The target is a DUF1830 domain-containing protein from Cyanobacteriota.

Target sequence: MDLELSYKRYQLDIPRGIWQEFFAQLTDEHRGRLITVKQLDQELGDFNVLCQKPLFSITYDQPDHSNDLMVTVNRFLGTREAVYAHRIVSPQAVSIVTDEDGAIQSCTITDEDYAQTVISFQFQRLSPPGGF

Starting minibinder: MKEVVEALRKWFEEVSKKLSPEEAESLEKLLDEAEGKDEKELLEILGRVPNFMRIVFKAYIKYLIKQQ

Folding the sequences together gives this model.
């Protein structure tokens, strides 16, 4: 009798040395997926910056350049034109939450002022088997 | 280059606390195996990396390739 229904989540800190490659890979794998971006700010409080917008790109520029992260979204699902960018200046830490299958649930970026930006990836519904 | 490898090993130590002994041993062997490998060997190892950490390992491989 096997009744194990395991639903593990992993919180993974992403080493700074691979941020550029990591966000490029994250972008390639998730472009067009709906994301919500929240900012947790000590003075302004918590608020949604982007709500359920198709991801266009997440890019990190090296410290000897701008040292920032850019989250860019499309206006509508299916367009290829980026219409809005959210900039995170001087990121200090990046972590993700993923499941056992490697499906990303969220990405949290902490800046030098300890403000947090949380990118939530909308769950993708699996297609039902053929014949229905 | 050595800094990224050390950071990946520290990351492994934290992740291993949440794994079974068998899973932790398997991951440690993969990390040991990855040291000193060429690009093609690293891509083969990627195929054996657990799914939940594959995106991190893939980013590391891309980093190594860019350094060449």
């Amino acid at each position: 009798m096997d009744l194990e229904l395991s639903y593990k989540r992993y919180q993974l800190d992403i080493p700074r040395g691979i941020w550029q490659e990591f966000f490029a890979q994250l972008t390639d794998e998730h472009r067009g997926r709906l994301i919500t971006v929240k900012q947790l700010d000590q003075e302004l409080g918590d608020f949604n910056v982007l709500c359920q917008k198709p991801l266009f790109s997440i890019t990190y520029d090296q410290p000897d350049h701008s040292n920032d992260l850019m989250v860019t979204v499309n206006r509508f699902l299916g367009t290829r034109e980026a219409v809005y960018a959210h900039r995170i200046v001087s990121p200090q830490a990046v972590s993700i939450v993923t499941d056992e299958d490697g499906a990303i649930q969220s990405c949290t970026i902490t800046d030098e002022d300890y403000a947090q930006t949380v990118i939530s990836f909308q769950f993708q519904r699996l297609s039902p088997p053929g014949g229905f | 280059m050595k800094e990224v490898v050390e950071a990946l090993r520290k990351w492994f130590e934290e992740v291993s606390k949440k794994l079974s002994p068998e899973e932790a041993e398997s991951l440690e062997k993969l990390l040991d195996e990855a040291e000193g490998k060429d690009e093609k060997e690293l891509l083969e190892i990627l195929g054996r990396v657990p799914n939940f950490m594959r995106i991190v390992f893939k980013a590391y491989i891309k980093y190594l390739i860019k350094q060449q």

All structures and effects described here came from computation, and none was measured in an experiment.

The first candidate changed the binder's Lys58 to Pro, and it ranked far lower than the starting design. From the binder's fourth helix, the lysine had rested against the target's Gln25 and formed a salt bridge with its Glu29. With proline, the complex could not be modelled reliably. Proline has no charge and no backbone NH to donate, so it probably disturbed the helix as well as removing the bridge.

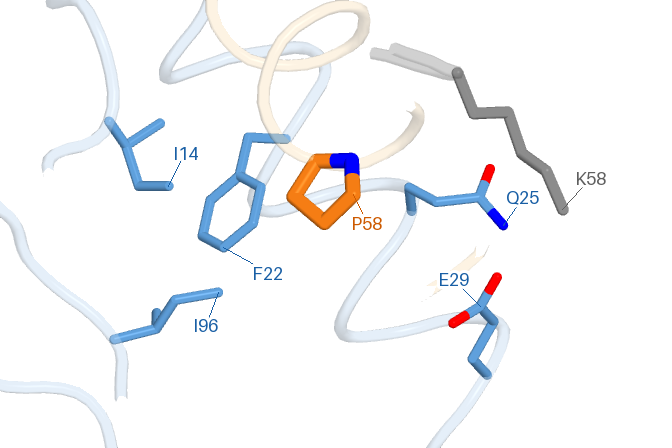
Lys58 to Pro, overlaid on the starting pose near the target's Phe22, Gln25 and Glu29, with the old side chain gray, the new one orange and target residues blue. Dashes in these pictures mark polar contacts in a single prediction; the description keeps to bonds found in a majority of the models.

Changing Phe52 to Ser gave a poorer predicted binder. From the loop before the fourth helix, the phenylalanine had lain against the target's Tyr10, Leu12 and Glu100. Serine reached only Tyr10, and the binder's Ile55 also lost touch with the target's Leu26. A small polar group presumably left too much of this surface uncovered.

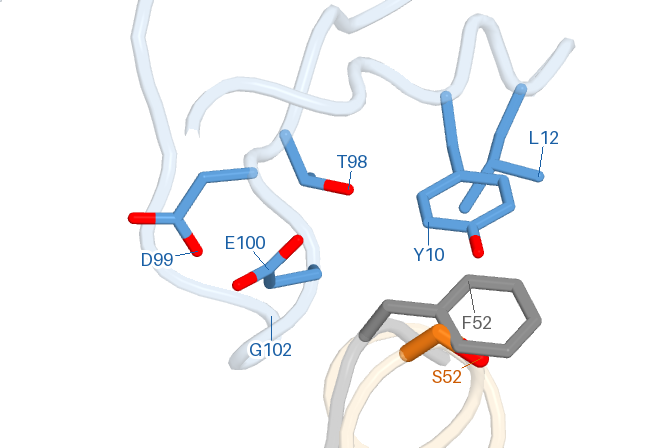
Phe52 to Ser, with the target's Tyr10, Leu12 and Glu100.

The next candidate paired Phe52 to His with Lys58 to Leu, and it ranked lower. Histidine offered a ring, but a more polar one, and like serine it kept only the target's Tyr10. Leucine still met the target's Gln25 but could not pair with Glu29. Either loss could have been responsible.

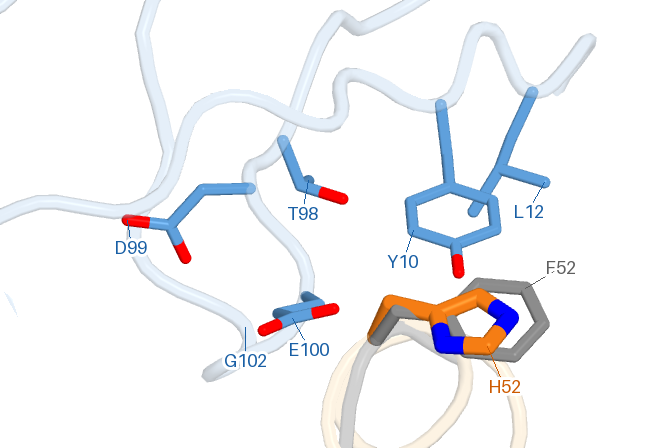
Phe52 to His, with the target's Tyr10, Leu12 and Glu100.

Asn51 to Lys together with Ile55 to Leu brought a predicted gain, and this candidate became the current lead. In the loop, lysine lay against the target's Asp101 as asparagine had. The opposite charges may have helped, although no salt bridge appeared. In the fourth helix, leucine kept the target's Phe22 and Leu26 and added Gln25, perhaps because its branching fitted that helical face better. The two contributions could not be separated.

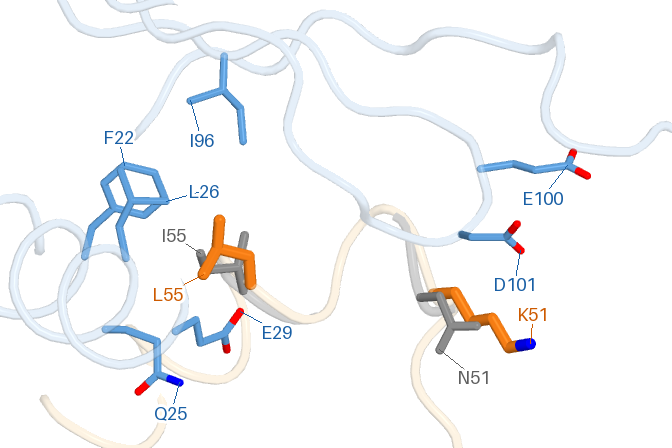
Ile55 to Leu and Asn51 to Lys, with the target's Phe22, Gln25, Leu26 and Asp101.

Then came Ala7 to Leu, Leu8 to Tyr, Phe52 to Tyr and Leu55 back to Ile, a combination expected to reduce affinity sharply. In the binder's first helix, Ala7 had just grazed the target's Pro15, and Leu8 had sat against its Ile18. No trustworthy binding arrangement emerged afterwards, so there were no new contacts to read. Crowding from the larger side chains was plausible, but no single change could be blamed.

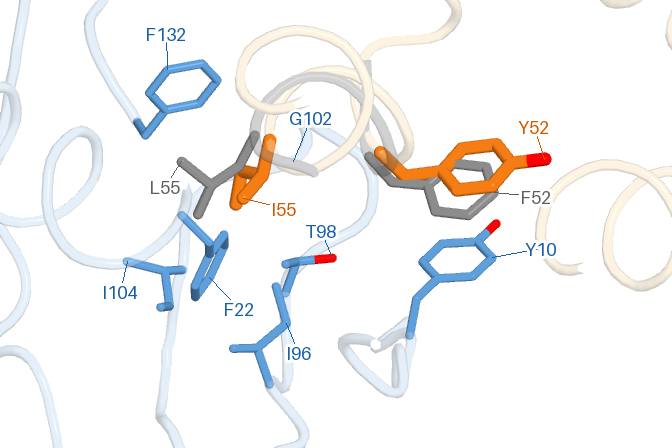
Phe52 to Tyr and Leu55 to Ile, with the target's Tyr10, Phe22, Ile96 and Thr98.

Lys18 to Gln, in the first helix, was predicted to be neutral. Lysine had only brushed the target's Tyr10 and Gln11. Glutamine settled against Tyr10, hydrogen-bonded to the backbone of Gln11, and used its own backbone to bond with the target's Lys8. Why did that earn nothing? The contacts did not say, though exposed hydrogen bonds often just replace bonds to water. The current lead stayed.

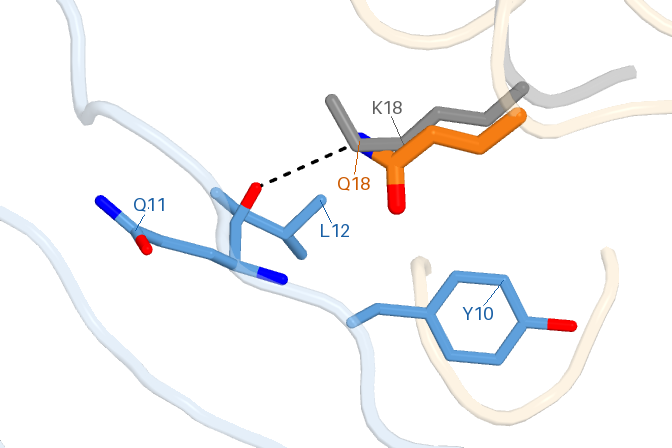
Lys18 to Gln, with the target's Tyr10, Gln11 and Leu12.

Trp11 to Met, also in the first helix, ranked higher and was carried forward. Tryptophan had touched the target's Pro15 and donated a hydrogen bond to the backbone of its Asp13. Methionine gave those up and nestled against the target's Leu12. Meanwhile the binder's Ala7 gained contact with Pro15, and its Met53 with Leu12. A slimmer, flexible side chain seemed to let its neighbours close in, and that apparently outweighed the hydrogen bond.

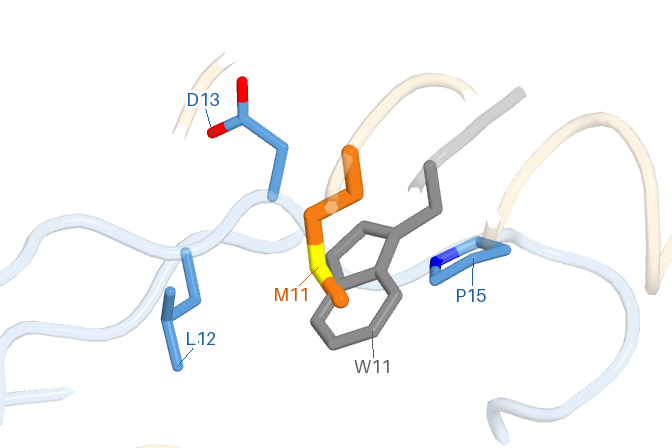
Trp11 to Met, with the target's Leu12, Asp13 and Pro15.

With Lys62 to Phe, in the fourth helix, the ranking held about level, and the change was not kept. The ring still lay against the target's Glu21 and Gln25, but the hydrogen bond to Gln25 and a salt bridge to the target's Asp28 disappeared. Those polar links evidently counted for little.

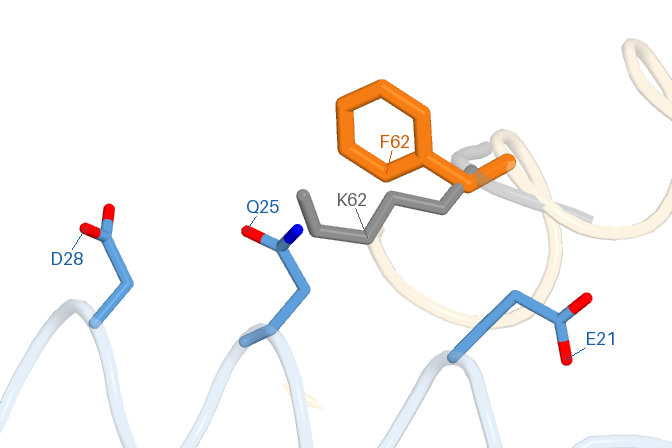
Lys62 to Phe, with the target's Glu21, Gln25 and Asp28.

A candidate combining Val15 to Ile, Phe52 to Tyr, Leu55 to Tyr and Ala59 to Gly was a much poorer predicted binder. Ile15, in the first helix, made firmer contact with the target's Leu12, but Tyr52 kept the target's Tyr10 while losing Glu100. Tyr55 stayed on the target's Phe22 and Leu26, left Gln25, and stretched out to hydrogen-bond with Glu29 and His30. Gly59 exchanged alanine's contacts with the target's Glu21 and Phe22 for a backbone hydrogen bond to Gln25. Bulk at 55 and a helix-loosening glycine at 59 were both reasonable suspects, and the new hydrogen bonds did not rescue the combination.

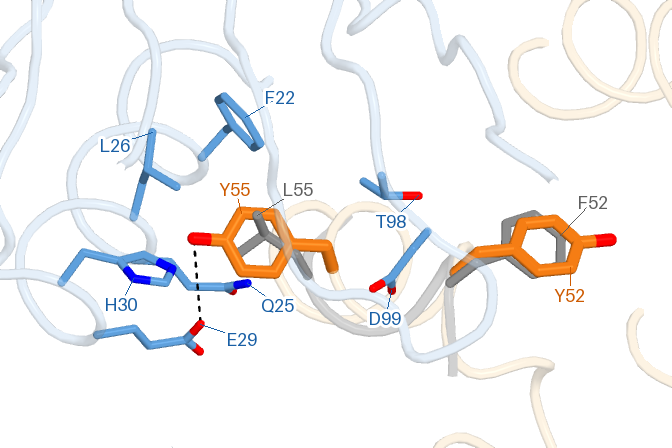
Leu55 to Tyr and Phe52 to Tyr, with the target's Phe22, Leu26, Glu29, His30 and Thr98.

Val4 to Leu with Leu55 to Ala produced a predicted loss. Near the start of the first helix, Leu4 added the target's Pro15 and Ile18 to the existing Gly17 contact. Ala55, however, gave up the packing against the target's Phe22, Gln25 and Leu26, leaving a backbone hydrogen bond to Gln25. Further along, the binder's Ala59 gained the target's Ile18, while its Lys62 lost the Asp28 bridge and its Lys66 lost a hydrogen bond to the target's Gln20. Stripping the hydrophobic side chain from 55 was the likelier cause, though it was not tested alone.

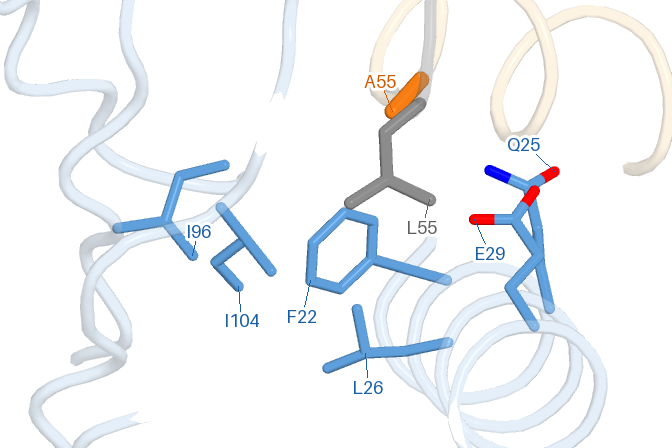
Leu55 to Ala, with the target's Phe22, Gln25 and Leu26.

The pairing of Met53 to Phe and Lys66 to Ile was predicted to be deleterious. In the loop, phenylalanine met the target's Leu12 just as methionine had, and the binder's Met11 picked up the target's Pro15. Near the end of the fourth helix, isoleucine still touched the target's Glu21 but lost the salt bridge to it and the hydrogen bond to Gln20. That suggested the lysine mattered, although the ring at 53 may also have fitted poorly.

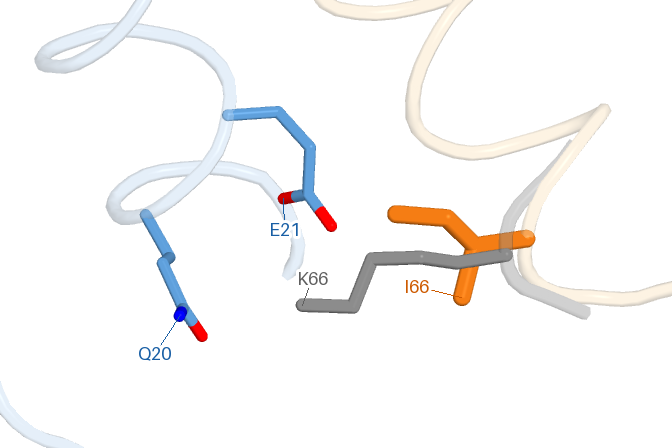
Lys66 to Ile, with the target's Gln20 and Glu21.

The next candidate carried Leu8 to Met, Lys18 to Gln, Phe52 to Pro and Met53 to Val, and it was a better predicted binder. All of these passed into the current lead. Met8 touched the target's Ile18 as well as Pro15, and Gln18 repeated the contacts it had made earlier. Pro52 kept the target's Tyr10 and Glu100 and added a backbone hydrogen bond to Thr98, while Val53 held on to the target's Leu12.

Around them, the binder's Val15 and Val56 joined in on that same Leu12, and Met11 reached Pro15. In exchange, Leu55 drew away from the target's Gln25 and Leu26, and Lys62 no longer packed against Gln25. Compact nonpolar residues may have let the loop sit closer, and proline can steady a loop even though it disrupts a helix. Gln18 had been neutral alone, which pointed toward the other changes without singling one out.

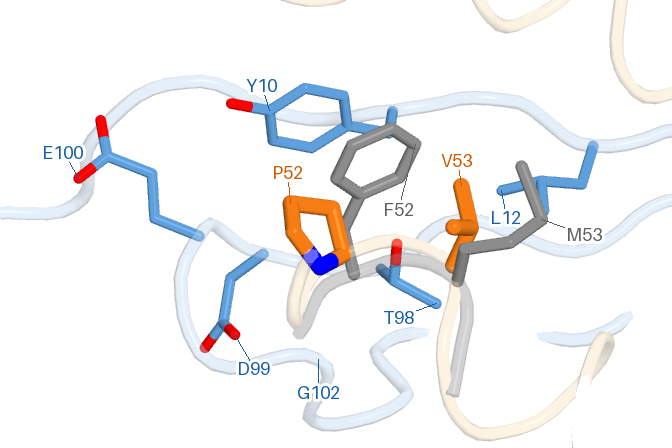
Phe52 to Pro and Met53 to Val, with the target's Tyr10, Leu12, Thr98 and Glu100.

Glu28 to Arg made no real difference to the ranking and was not adopted. This position in the binder's second helix had no lasting contact with the target before or after, which probably explained why reversing its charge mattered so little.

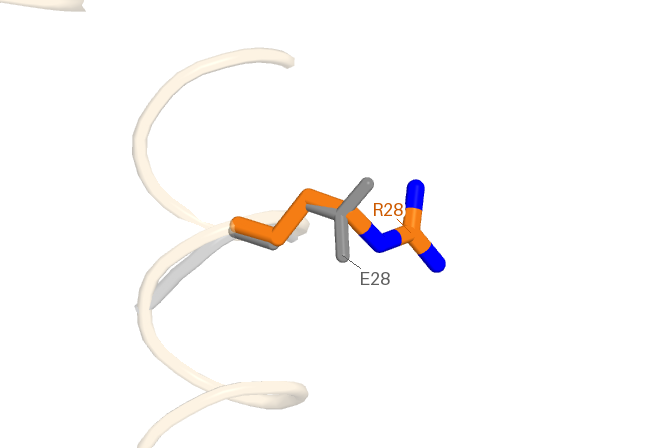
Glu28 to Arg, with no target residue near enough to be drawn.

Phe12 to Leu with Gly47 to Glu was predicted to be neutral, leaving the current lead in place. Neither position, in the binder's first and third helices respectively, engaged the target steadily. Other contacts shuffled: the binder's Leu55 gained the target's Ile104, for example, while its Val53 lost the target's Leu12. The shifts apparently balanced out.

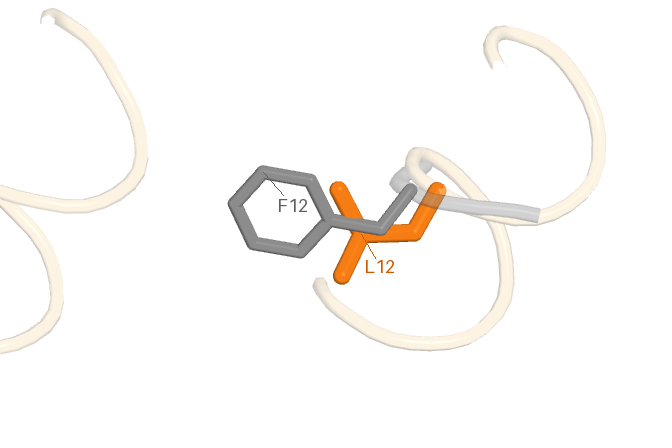
Phe12 to Leu in the binder, with no target residue within drawing range.

Lys62 to Glu also ranked about the same and was set aside. Glutamate stayed against the target's Glu21 despite their like charges. The hydrogen bond to the target's Gln25 went, and the backbone of the binder's Ala59 formed one instead. Together with the phenylalanine result, this suggested that position 62 was tolerant.

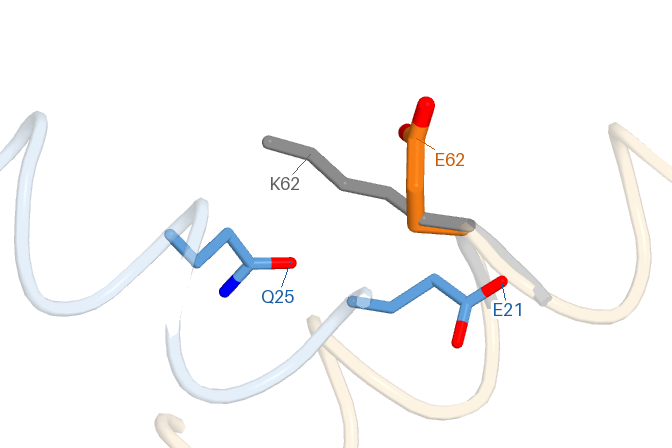
Lys62 to Glu, with the target's Glu21 and Gln25.

Combining Lys51 to Val, Ala59 to Leu, Lys62 to Leu and Lys66 to Glu gave a large predicted loss. Val51 still touched the target's Asp101, and Leu59 kept the target's Phe22 but lost Glu21. Leu62 and Glu66 made no stable contact, so the salt bridge to Glu21 was gone. The binder's Met8, Pro52 and Lys58 also lost their links to the target's Pro15, Thr98 and Gln25, respectively. Leucine at 59 may have wedged the helices apart, and glutamate at 66 may have been repelled by Glu21, but neither idea was tested separately.

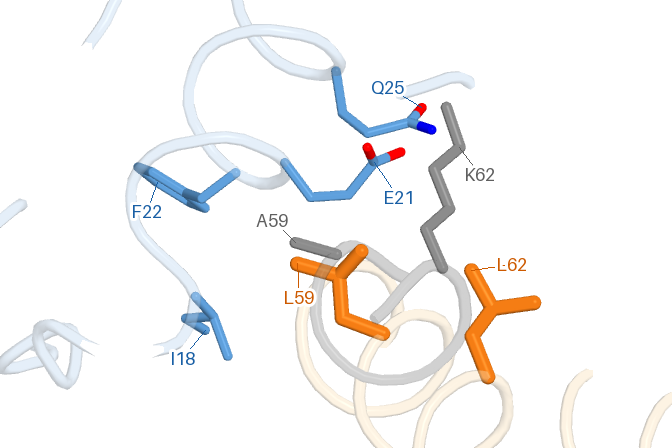
Ala59 to Leu and Lys62 to Leu, with the target's Glu21, Phe22 and Gln25.

The best design overall therefore carried Leu8 to Met, Trp11 to Met, Lys18 to Gln, Asn51 to Lys, Phe52 to Pro, Met53 to Val and Ile55 to Leu. It ranked far higher than the start, with a confidently predicted interface.

Final sequence: MKEVVEAMRKMFEEVSKQLSPEEAESLEKLLDEAEGKDEKELLEILGRVPKPVRLVFKAYIKYLIKQQ

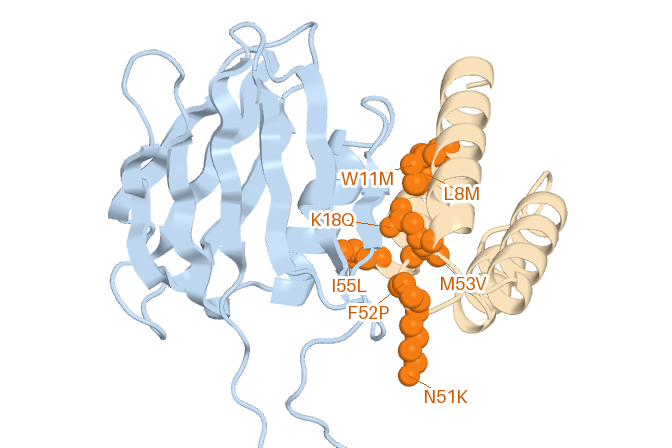
The final complex, with the target pale blue, the binder pale orange and the side chains that differ from the start as orange spheres.

So what did this target want? The predictions favored close nonpolar packing over extra hydrogen bonds. The binder's Met11, Val15, Val53 and Val56 gathered around the target's Leu12, while Ala7, Met8 and Met11 covered its Pro15. Methionine over tryptophan at 11 was the only gain traced to a single change. Position 52 did best with a nonpolar residue against the target's Tyr10 and Glu100, and proline served without an aromatic ring.

Against the target's Phe22, the predictions favored a medium aliphatic residue at binder position 55 and a small alanine at 59. They also favored lysines at 58 and 66, opposite the target's Glu29 and Glu21, and possibly at 51, beside Asp101, though this evidence came largely from combined changes. Position 62 accepted very different side chains.

The clearest things to avoid were proline at 58, within the helix, and serine at 52. More tentatively, the predictions argued against histidine or tyrosine at 52, alanine or tyrosine at 55, glycine or leucine at 59, and giving up the positive charge at 66.